Scientist: The binder covers a largely helical face of the target, along with neighbouring strands and loops. The target is an ArnR1-like winged helix-turn-helix domain-containing protein from Candidatus Marsarchaeota group 2, and the binder is an antibody Fv.

Target: MGVVGEEEGGAYLKFRVKRWCGGRMRDTVEVAAALVEACMKGEAAHSTLRRRVGLNHESFAVYVEACTAAGLIARTPNGRYSATQRGARFLELQRLREHHIREAETLTEALLHTLTGSGAGQPGGHWWGHADPEWR

Starting design: VH: QVQLQESGGGLVNLGGSMTLSCVASGFTFERYGMSWVRQTPEKTLELVAAISYQSLVTYYPDTLKGRVTISRDNAKKTLYLQMSSLNFEDTALYYCARSDSESFELAYWGQGTTVTVSS VL: DIELTQSPPSLPVSLGDQVSISCRSSQSVVDGDGNSLLHWYLQKPGQSPKLVIYKASNRASGVPDRFSGSGSGTDFTLKISRVAAEDLGLYFCSQSLQIPRTFGSGTKLEIK

Backbone model:
């Protein structure tokens, strides 16, 4: 779990904390949105979609079934896939979500810089500059 | 009430460029996806471009990609269509239309603005 | 792309007639909630298209009850029970399920 900071309430911006932990695999929503995006380029075959989304065969099958069942993509009669309007709305919402996460990360950096920056009135360098590996 | 008003059409030379505008009023513009739909002289309706409510998703038909750009300014409640490399097939009446947020039908259309491509 | 085939292309009528216009889609237009995202528009002479029926069977605001829509999946019908002069013009079906949105070729409702 990527919760950071001292007295943060456990429910605060839970999604930000997961984002802040960086280096994690894409979450479910990100992968589903990537699948819709890959279909936005026109009807696409199974192998083209898997390559565009970057999933192994097992994971890809699960996501294709889930996204089709949710109506985010549609299977065409010739076994290809197309994006739906519902899918495009889902993709828009994920892109907005990404934007807000990035904005929150930027604000977090600014807040931490203000709190720990080198300006007058800061706690002594001891506090900010020391890493006591065991005091947490 | 919901109003959509297109402008910017007119006569344009083959190979030329132009920008159409659509001013919206009577609704919260930034909460709706928008589309440009054109009607040919044969009365056929064709989607030209679509844009999501925060401009983060756009769509263009393959035949128009690279020479058409949809954009919006939510602060000015205005939708735009930039077209370049115009050819005779682009002669049409161009409508802006608002997509429903739930079922995506185009419930509101402007009066349209005519684009005529001549040599 | 989903192709929408309308028939007939032209429909001559007398006022007061009951008429039906057909729209067939090349693929299902049913969304994940079971709704058919097939809509009907009327374009009167010199006017922009106006929504008549949405989601196959729902009348748009202000549309008289002589208009009704039916069908699901791929086969859809618009009925007008007693054609009035203000009903004349060009009818289009359209689907909003798949990208891109597509339109039927049109049915012209006109006086005999």
């Amino acid at each position: 779990m990527g919760v950071v900071g001292e007295e943060e309430g456990g429910a605060y911006l839970k999604f930000r904390v997961k984002r802040w932990c960086g280096g994690r695999m894409r979450d479910t929503v990100e992968v589903a949105a990537a699948l819709v995006e890959a279909c936005m380029k026109g009807e696409a075959a199974h192998s083209t979609l898997r390559r565009r989304v970057g999933l192994n065969h097992e994971s890809f099958a699960v996501y294709v079934e889930a996204c089709t069942a949710a109506g985010l993509i549609a299977r065409t009669p010739n076994g290809r896939y197309s994006a739906t309007q519902r899918g495009a709305r889902f993709l828009e919402l994920q892109r907005l979500r990404e934007h807000h996460i990035r904005e929150a990360e930027t604000l977090t950096e600014a807040l931490l810089h203000t709190l720990t920056g080198s300006g007058a009135g800061q706690p002594g360098g001891h506090w900010w500059g020391h890493a006591d590996p065991e005091w947490r | 009430q919901v109003q959509l008003q297109e402008s910017g059409g007119g006569l344009v030379n083959l190979g030329g460029s132009m920008t159409l505008s659509c001013v919206a009023s009577g609704f919260t513009f930034e909460r709706y996806g928008m589309s440009w739909v054109r009607q040919t002289p044969e009365k056929t309706l064709e989607l030209v471009a679509a844009i999501s409510y925060q401009s983060l998703v756009t769509y263009y038909p393959d035949t128009l990609k690279g020479r058409v750009t949809i954009s919006r300014d939510n602060a000015k409640k205005t939708l735009y269509l930039q077209m370049s490399s115009l050819n005779f097939e682009d002669t049409a009446l161009y409508y802006c239309a608002r997509s429903d947020s739930e079922s995506f039908e185009l419930a509101y259309w402007g009066q349209g603005t005519t684009v005529t491509v001549s040599s | 792309d989903i192709e929408l085939t309308q028939s007939p292309p032209s429909l001559p009528v007398s006022l007061g007639d009951q008429v039906s216009i057909s729209c067939r889609s090349s693929q299902s237009v049913v969304d994940g909630d079971g709704n058919s995202l097939l809509h009907w528009y009327l374009q009167k002479p010199g006017q922009s298209p106006k929504l008549v029926i949405y989601k196959a069977s729902n009348r748009a605001s202000g549309v008289p009850d002589r208009f009704s829509g039916s069908g699901s999946g791929t086969d859809f019908t618009l009925k007008i029970s007693r054609v009035a002069a203000e009903d004349l013009g060009l009818y289009f079906c359209s689907q909003s399920l798949q990208i891109p949105r597509t339109f039927g070729s049109g049915t012209k409702l006109e006086i005999k």

Colleague: Every structure and every effect on binding here is a computer prediction, not a measurement. Numbering runs sequentially along each chain. Binder residues are marked heavy or light, and the rest are the target's. The template is the best design so far.

Scientist: Take heavy F104Q with light Q27K. Heavy Phe104, in CDR-H3, lies against Gln85, Arg86 and Arg89, and light Gln27, in CDR-L1, against Thr76 and Pro77. Is this a downgrade?

Colleague: Yes, a large predicted downgrade. No reliable pose emerges. Losing the ring's broad contact with the helix may contribute.

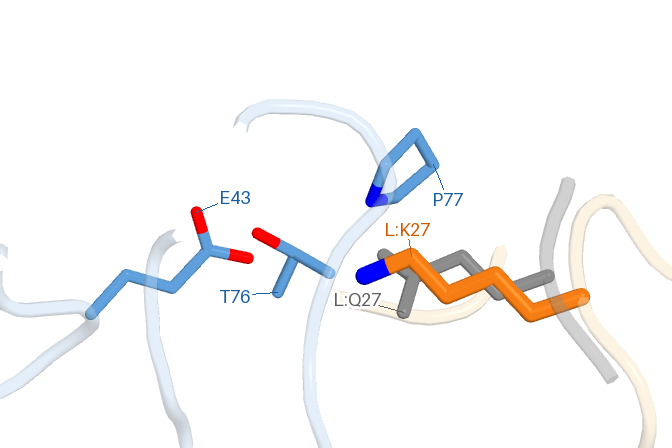
Light Q27K near Glu43, Thr76 and Pro77, with the old side chain gray, the new orange and target residues blue. Only one of the repeated predictions is pictured each time, with dashes for its possible hydrogen bonds; the description keeps to bonds found in a majority of the models.

Scientist: Next, light L97F, Q98S and I99V, in CDR-L3. Light Leu97 bonds backbone to backbone with Gln85, light Gln98 contacts Ala74 and Ser82, and light Ile99 rests on Met40 and Ala83 through Gln85. Would this disrupt binding?

Colleague: No, predicted binding improves, and this becomes the template. Light Phe97 adds contact with Ala74 and Thr84, light Ser98 hydrogen-bonds to Ala83 and Gln85, and light Val99 keeps the old contacts. The loop probably fits better, though no mutation is isolated.

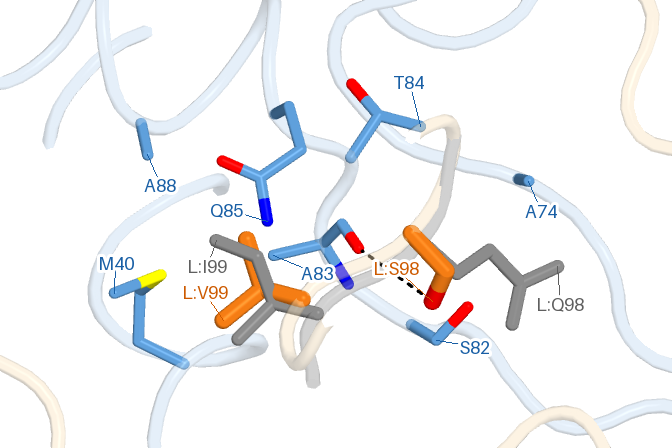
Light I99V and Q98S near Met40, Ala83 and Gln85.

Scientist: Consider heavy Y53L and V57T with light S96W. In CDR-H2, heavy Tyr53 contacts Glu92, and heavy Val57 meets Leu91 and Glu92. Light Ser96 grazes Gln85. Does the grip weaken or strengthen?

Colleague: The predicted grip weakens sharply, and the placement is uncertain. Tryptophan may crowd CDR-L3, or threonine may suit Leu91 poorly.

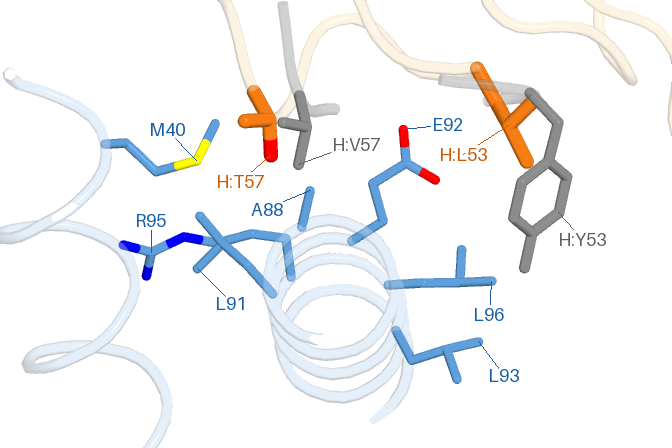
Heavy V57T and Y53L near Leu91, Glu92 and Leu93.

Scientist: Is heavy L56I and Y59R with light S98K a step down? Heavy Leu56 lies along Glu92, Arg95 and Leu96, heavy Tyr59 makes no lasting contact, and light Ser98 bonds to Ala83 and Gln85.

Colleague: Yes, a big predicted drop, without a dependable pose. Added positive charge may suit this arginine-rich face badly.

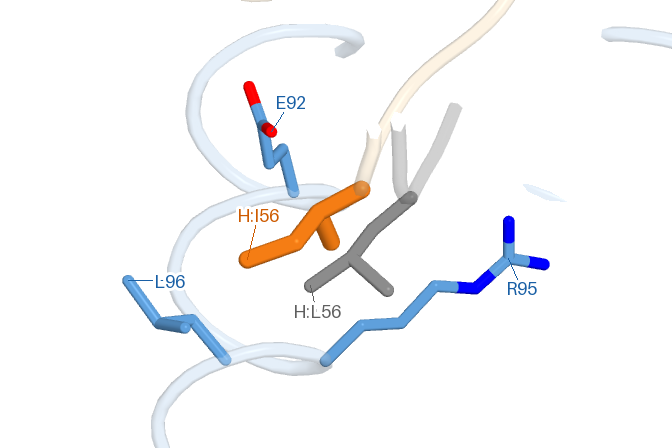
Heavy L56I, laid onto the template's pose, near Glu92, Arg95 and Leu96.

Scientist: Would heavy L56Q and S101D with light G32E disrupt binding? Besides heavy Leu56 on the helix, they replace heavy Ser101, whose backbone bonds to Arg89, and light Gly32, which brushes Arg86.

Colleague: Yes, predicted binding is badly disrupted. With no trustworthy pose, the cause is unclear, but nearby arginines apparently don't guarantee that added acids help.

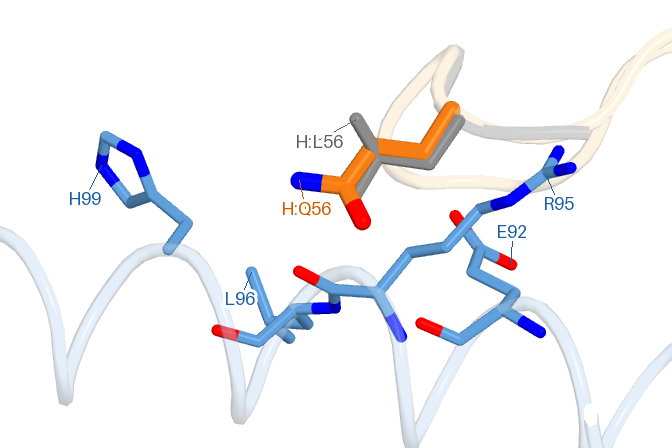
Heavy L56Q, laid onto the template's pose, near Glu92, Arg95 and Leu96.

Scientist: What do heavy Y53F and light G32A do to the grip? Heavy Tyr53 sits against Glu92, and light Gly32 skims Arg86.

Colleague: They strengthen the predicted grip and are carried forward. Heavy Phe53 also reaches Leu93, while light Ala32 faintly touches Ala69 through Gly71 as well as Arg86. A ring without a hydroxyl plausibly suits the leucine better.

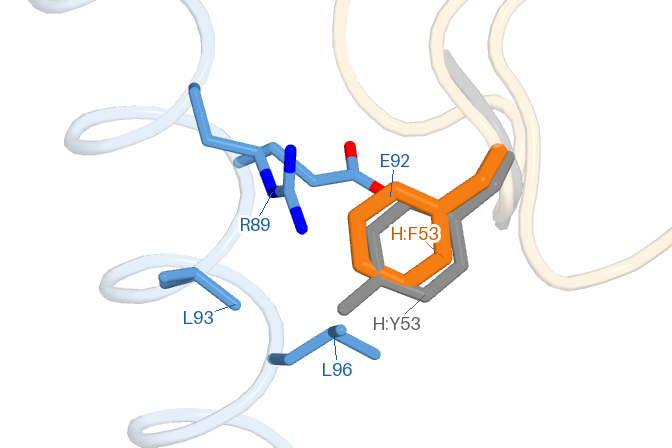
Heavy Y53F near Arg89, Glu92 and Leu93.

Scientist: Now heavy F53Y and L56Y with light S96Y, replacing residues at Glu92 and Leu93, at Glu92, Arg95 and Leu96, and beside Gln85, respectively. A downgrade?

Colleague: Yes, a predicted downgrade. Heavy Tyr56 hydrogen-bonds to His99 and light Tyr96 leans on Gln85, but heavy Tyr53 misses Leu93, and CDR-H3 loses contacts with Arg86 and Arg89. Those losses may outweigh the gains.

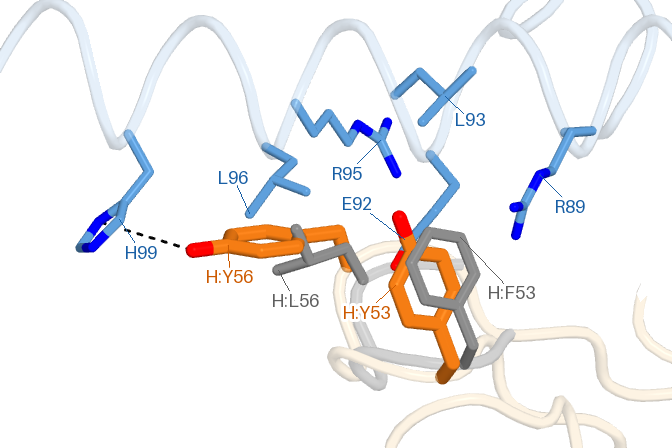
Heavy L56Y and F53Y near Glu92, Leu93 and His99.

Scientist: Take heavy R31K and S52G with light R101T. Heavy Arg31 has no regular partner, heavy Ser52 hydrogen-bonds to Glu92, and light Arg101 rests against Gln85. Does binding suffer?

Colleague: No, predicted binding is enhanced, making this the template. Heavy Gly52 gives up that bond, but the heavy Ser55 backbone gains one to Glu92. Light Thr101 and the light Ser96 backbone bond to Gln85, and heavy Lys31 grazes Arg89. Smaller side chains may let both loops settle.

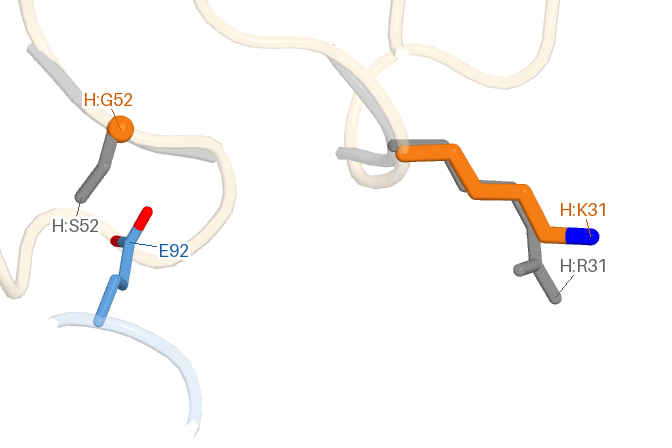
Heavy S52G and R31K with Glu92.

Scientist: How does the grip respond to heavy S101G and F104N with light S98K? Heavy Ser101 brushes Arg89, heavy Phe104 spans Gln85, Arg86 and Arg89, and light Ser98 bonds to Ala83 and Gln85.

Colleague: It is predicted to weaken greatly. Heavy Asn104 keeps only Gln85, heavy Gly101 loses touch, and light Lys98 trades Ala83 for Ser82. Asparagine is probably too small to cover the arginines.

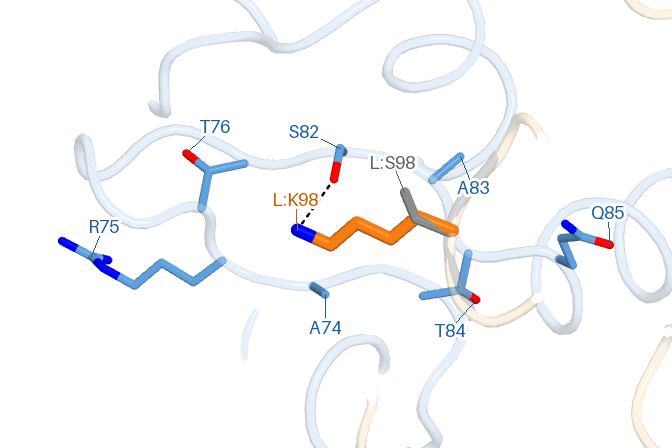
Light S98K near Ser82, Ala83 and Gln85.

Scientist: Next, heavy F53K and L56H with light Q27S. Heavy Phe53 now covers Arg89, Glu92 and Leu93, heavy Leu56 reaches Arg95 and Leu96, and light Gln27 meets Pro77. Is this a step down?

Colleague: Yes, it is predicted to be worse. Heavy His56 and light Ser27 preserve their contacts, but heavy Lys53 only skims Glu92. The missing ring is the likeliest cause.

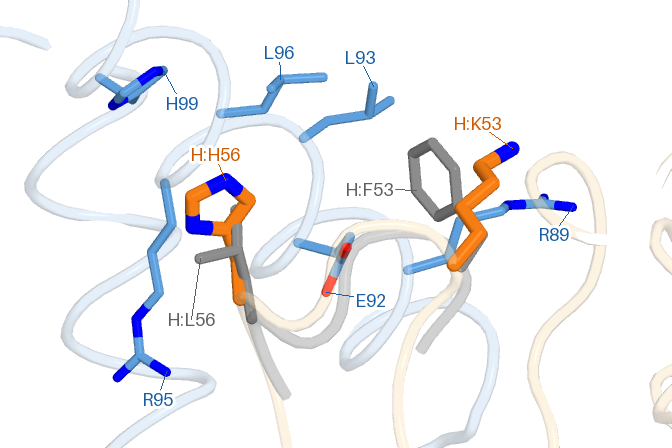
Heavy L56H and F53K near Arg89, Glu92 and Leu93.

Scientist: Would heavy G52S and F104I with light D33A disrupt binding? Heavy Gly52 grazes Glu92, heavy Phe104 covers Gln85 and both arginines, and light Asp33 forms a salt bridge with Arg86.

Colleague: Yes, severely, in the prediction. Heavy Ser52 regains its Glu92 bond, but heavy Ile104 and light Ala33 lose contact, and light Asp31 also releases Arg86. Leaving that arginine without its partners probably costs the most.

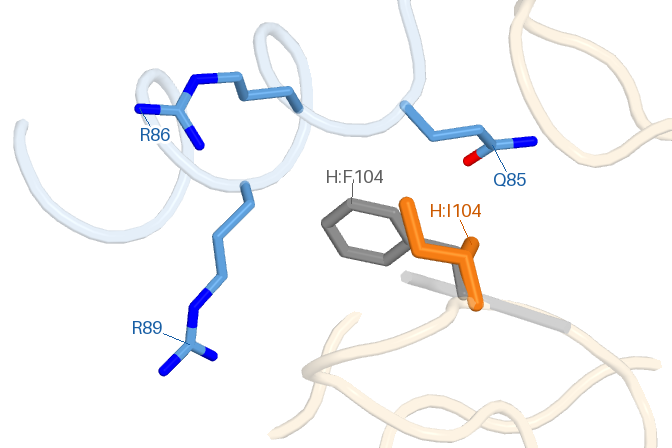
Heavy F104I near Gln85, Arg86 and Arg89.

Scientist: Consider heavy L56V with light F97M and P100V. Heavy Leu56 extends to Leu96, light Phe97 rests on Ala74 and Thr84, and light Pro100 brushes Gln85. Weaker or stronger?

Colleague: Much weaker, as modelled. Heavy Val56 meets Leu91 but misses Leu96, light Met97 keeps only its backbone bond to Gln85, and light Val100 loses contact. Losing proline's rigidity may also loosen CDR-L3.

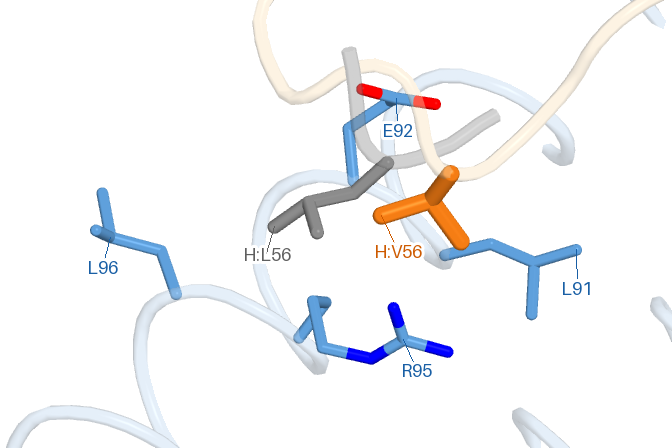
Heavy L56V near Leu91, Glu92 and Leu96.

Scientist: Is heavy F53R and S55K with light D33L a downgrade? These replace the ring at Arg89 and Leu93, a serine whose backbone bonds to Glu92, and an acid paired with Arg86.

Colleague: Yes, a predicted downgrade. Heavy Lys55 keeps the backbone bond, but heavy Arg53 sits near Arg89, where repulsion is likely, and Arg86 loses its salt bridges.

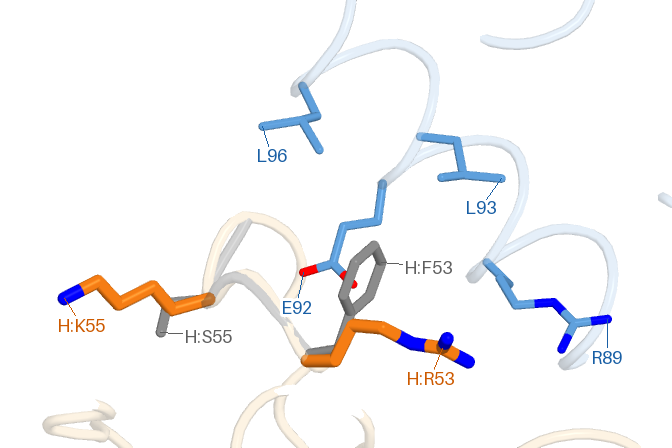
Heavy F53R and S55K near Arg89 and Glu92.

Scientist: Now heavy L56R and V57N with light D31E. Heavy Leu56 and Val57 cover Leu91, Glu92, Arg95 and Leu96, and light Asp31 pairs with Arg86. Is binding disrupted?

Colleague: Yes, predicted binding falls. Heavy Asn57 hydrogen-bonds to Glu92 and Arg95, but the two new heavy residues leave Leu91 and Leu96. Light Glu31 holds Arg86 while light Asp33 lets go. The polar gains seem insufficient compensation.

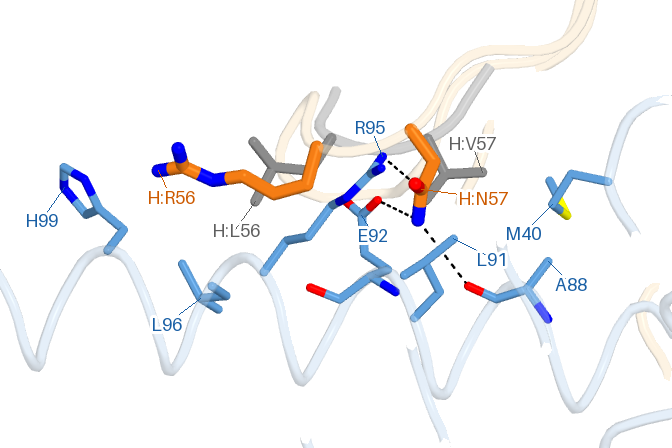
Heavy L56R and V57N near Leu91, Glu92, Arg95 and Leu96.

Scientist: What about the grip with heavy G52Y and light Q27R and D31Q? The old residues graze Glu92, touch Pro77 and pair with Arg86, respectively.

Colleague: It weakens in the prediction. Heavy Tyr52 reaches Gln85 and Ala88, and light Arg27 forms a salt bridge with Glu43. However, light Gln31 only brushes Arg86 and light Asp33 disengages, which probably outweighs those additions.

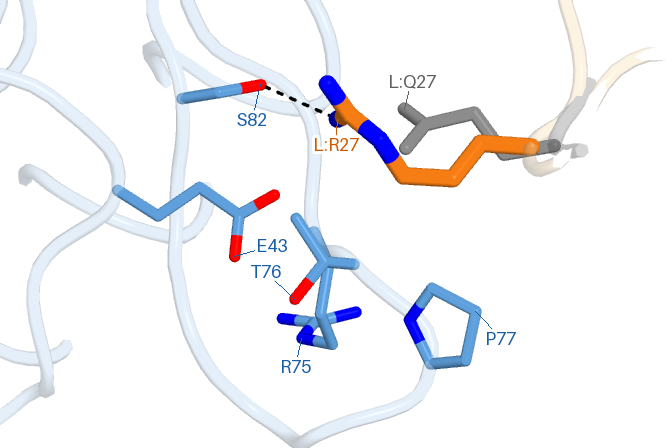
Light Q27R near Glu43, Thr76, Pro77 and Ser82.

Scientist: Which design is best overall?

Colleague: The one carrying heavy R31K, S52G and Y53F with light G32A, L97F, Q98S, I99V and R101T. It is predicted to be far better than the start, with a confidently modelled interface.

Final design: VH: QVQLQESGGGLVNLGGSMTLSCVASGFTFEKYGMSWVRQTPEKTLELVAAIGFQSLVTYYPDTLKGRVTISRDNAKKTLYLQMSSLNFEDTALYYCARSDSESFELAYWGQGTTVTVSS VL: DIELTQSPPSLPVSLGDQVSISCRSSQSVVDADGNSLLHWYLQKPGQSPKLVIYKASNRASGVPDRFSGSGSGTDFTLKISRVAAEDLGLYFCSQSFSVPTTFGSGTKLEIK

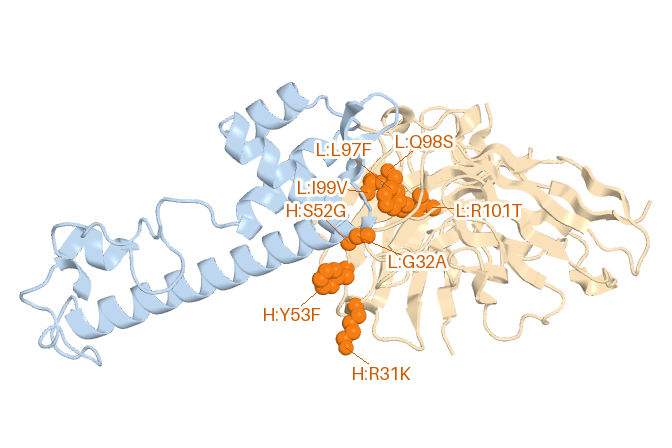
The final complex, with the target pale blue, the binder pale orange and side chains changed from the start as orange spheres.

Scientist: So what does this target want from a binder?

Colleague: The predictions favor rings at heavy Phe53 and Phe104 against the helix around Arg89, with nonpolar heavy Leu56 and Val57 covering its leucines and the CDR-H2 backbone bonding to Glu92. They favor light Asp31 and Asp33 pairing with Arg86. In CDR-L3, they favor light Phe97 over Ala74 and Thr84, light Val99 against Met40, and small polar light Ser96, Ser98 and Thr101 around Gln85.

Since mutations come in groups, individual preferences remain inferences. The predictions argue against removing those rings or acids, placing positive charge at heavy position 53, and trading nonpolar contact for extra hydrogen bonds.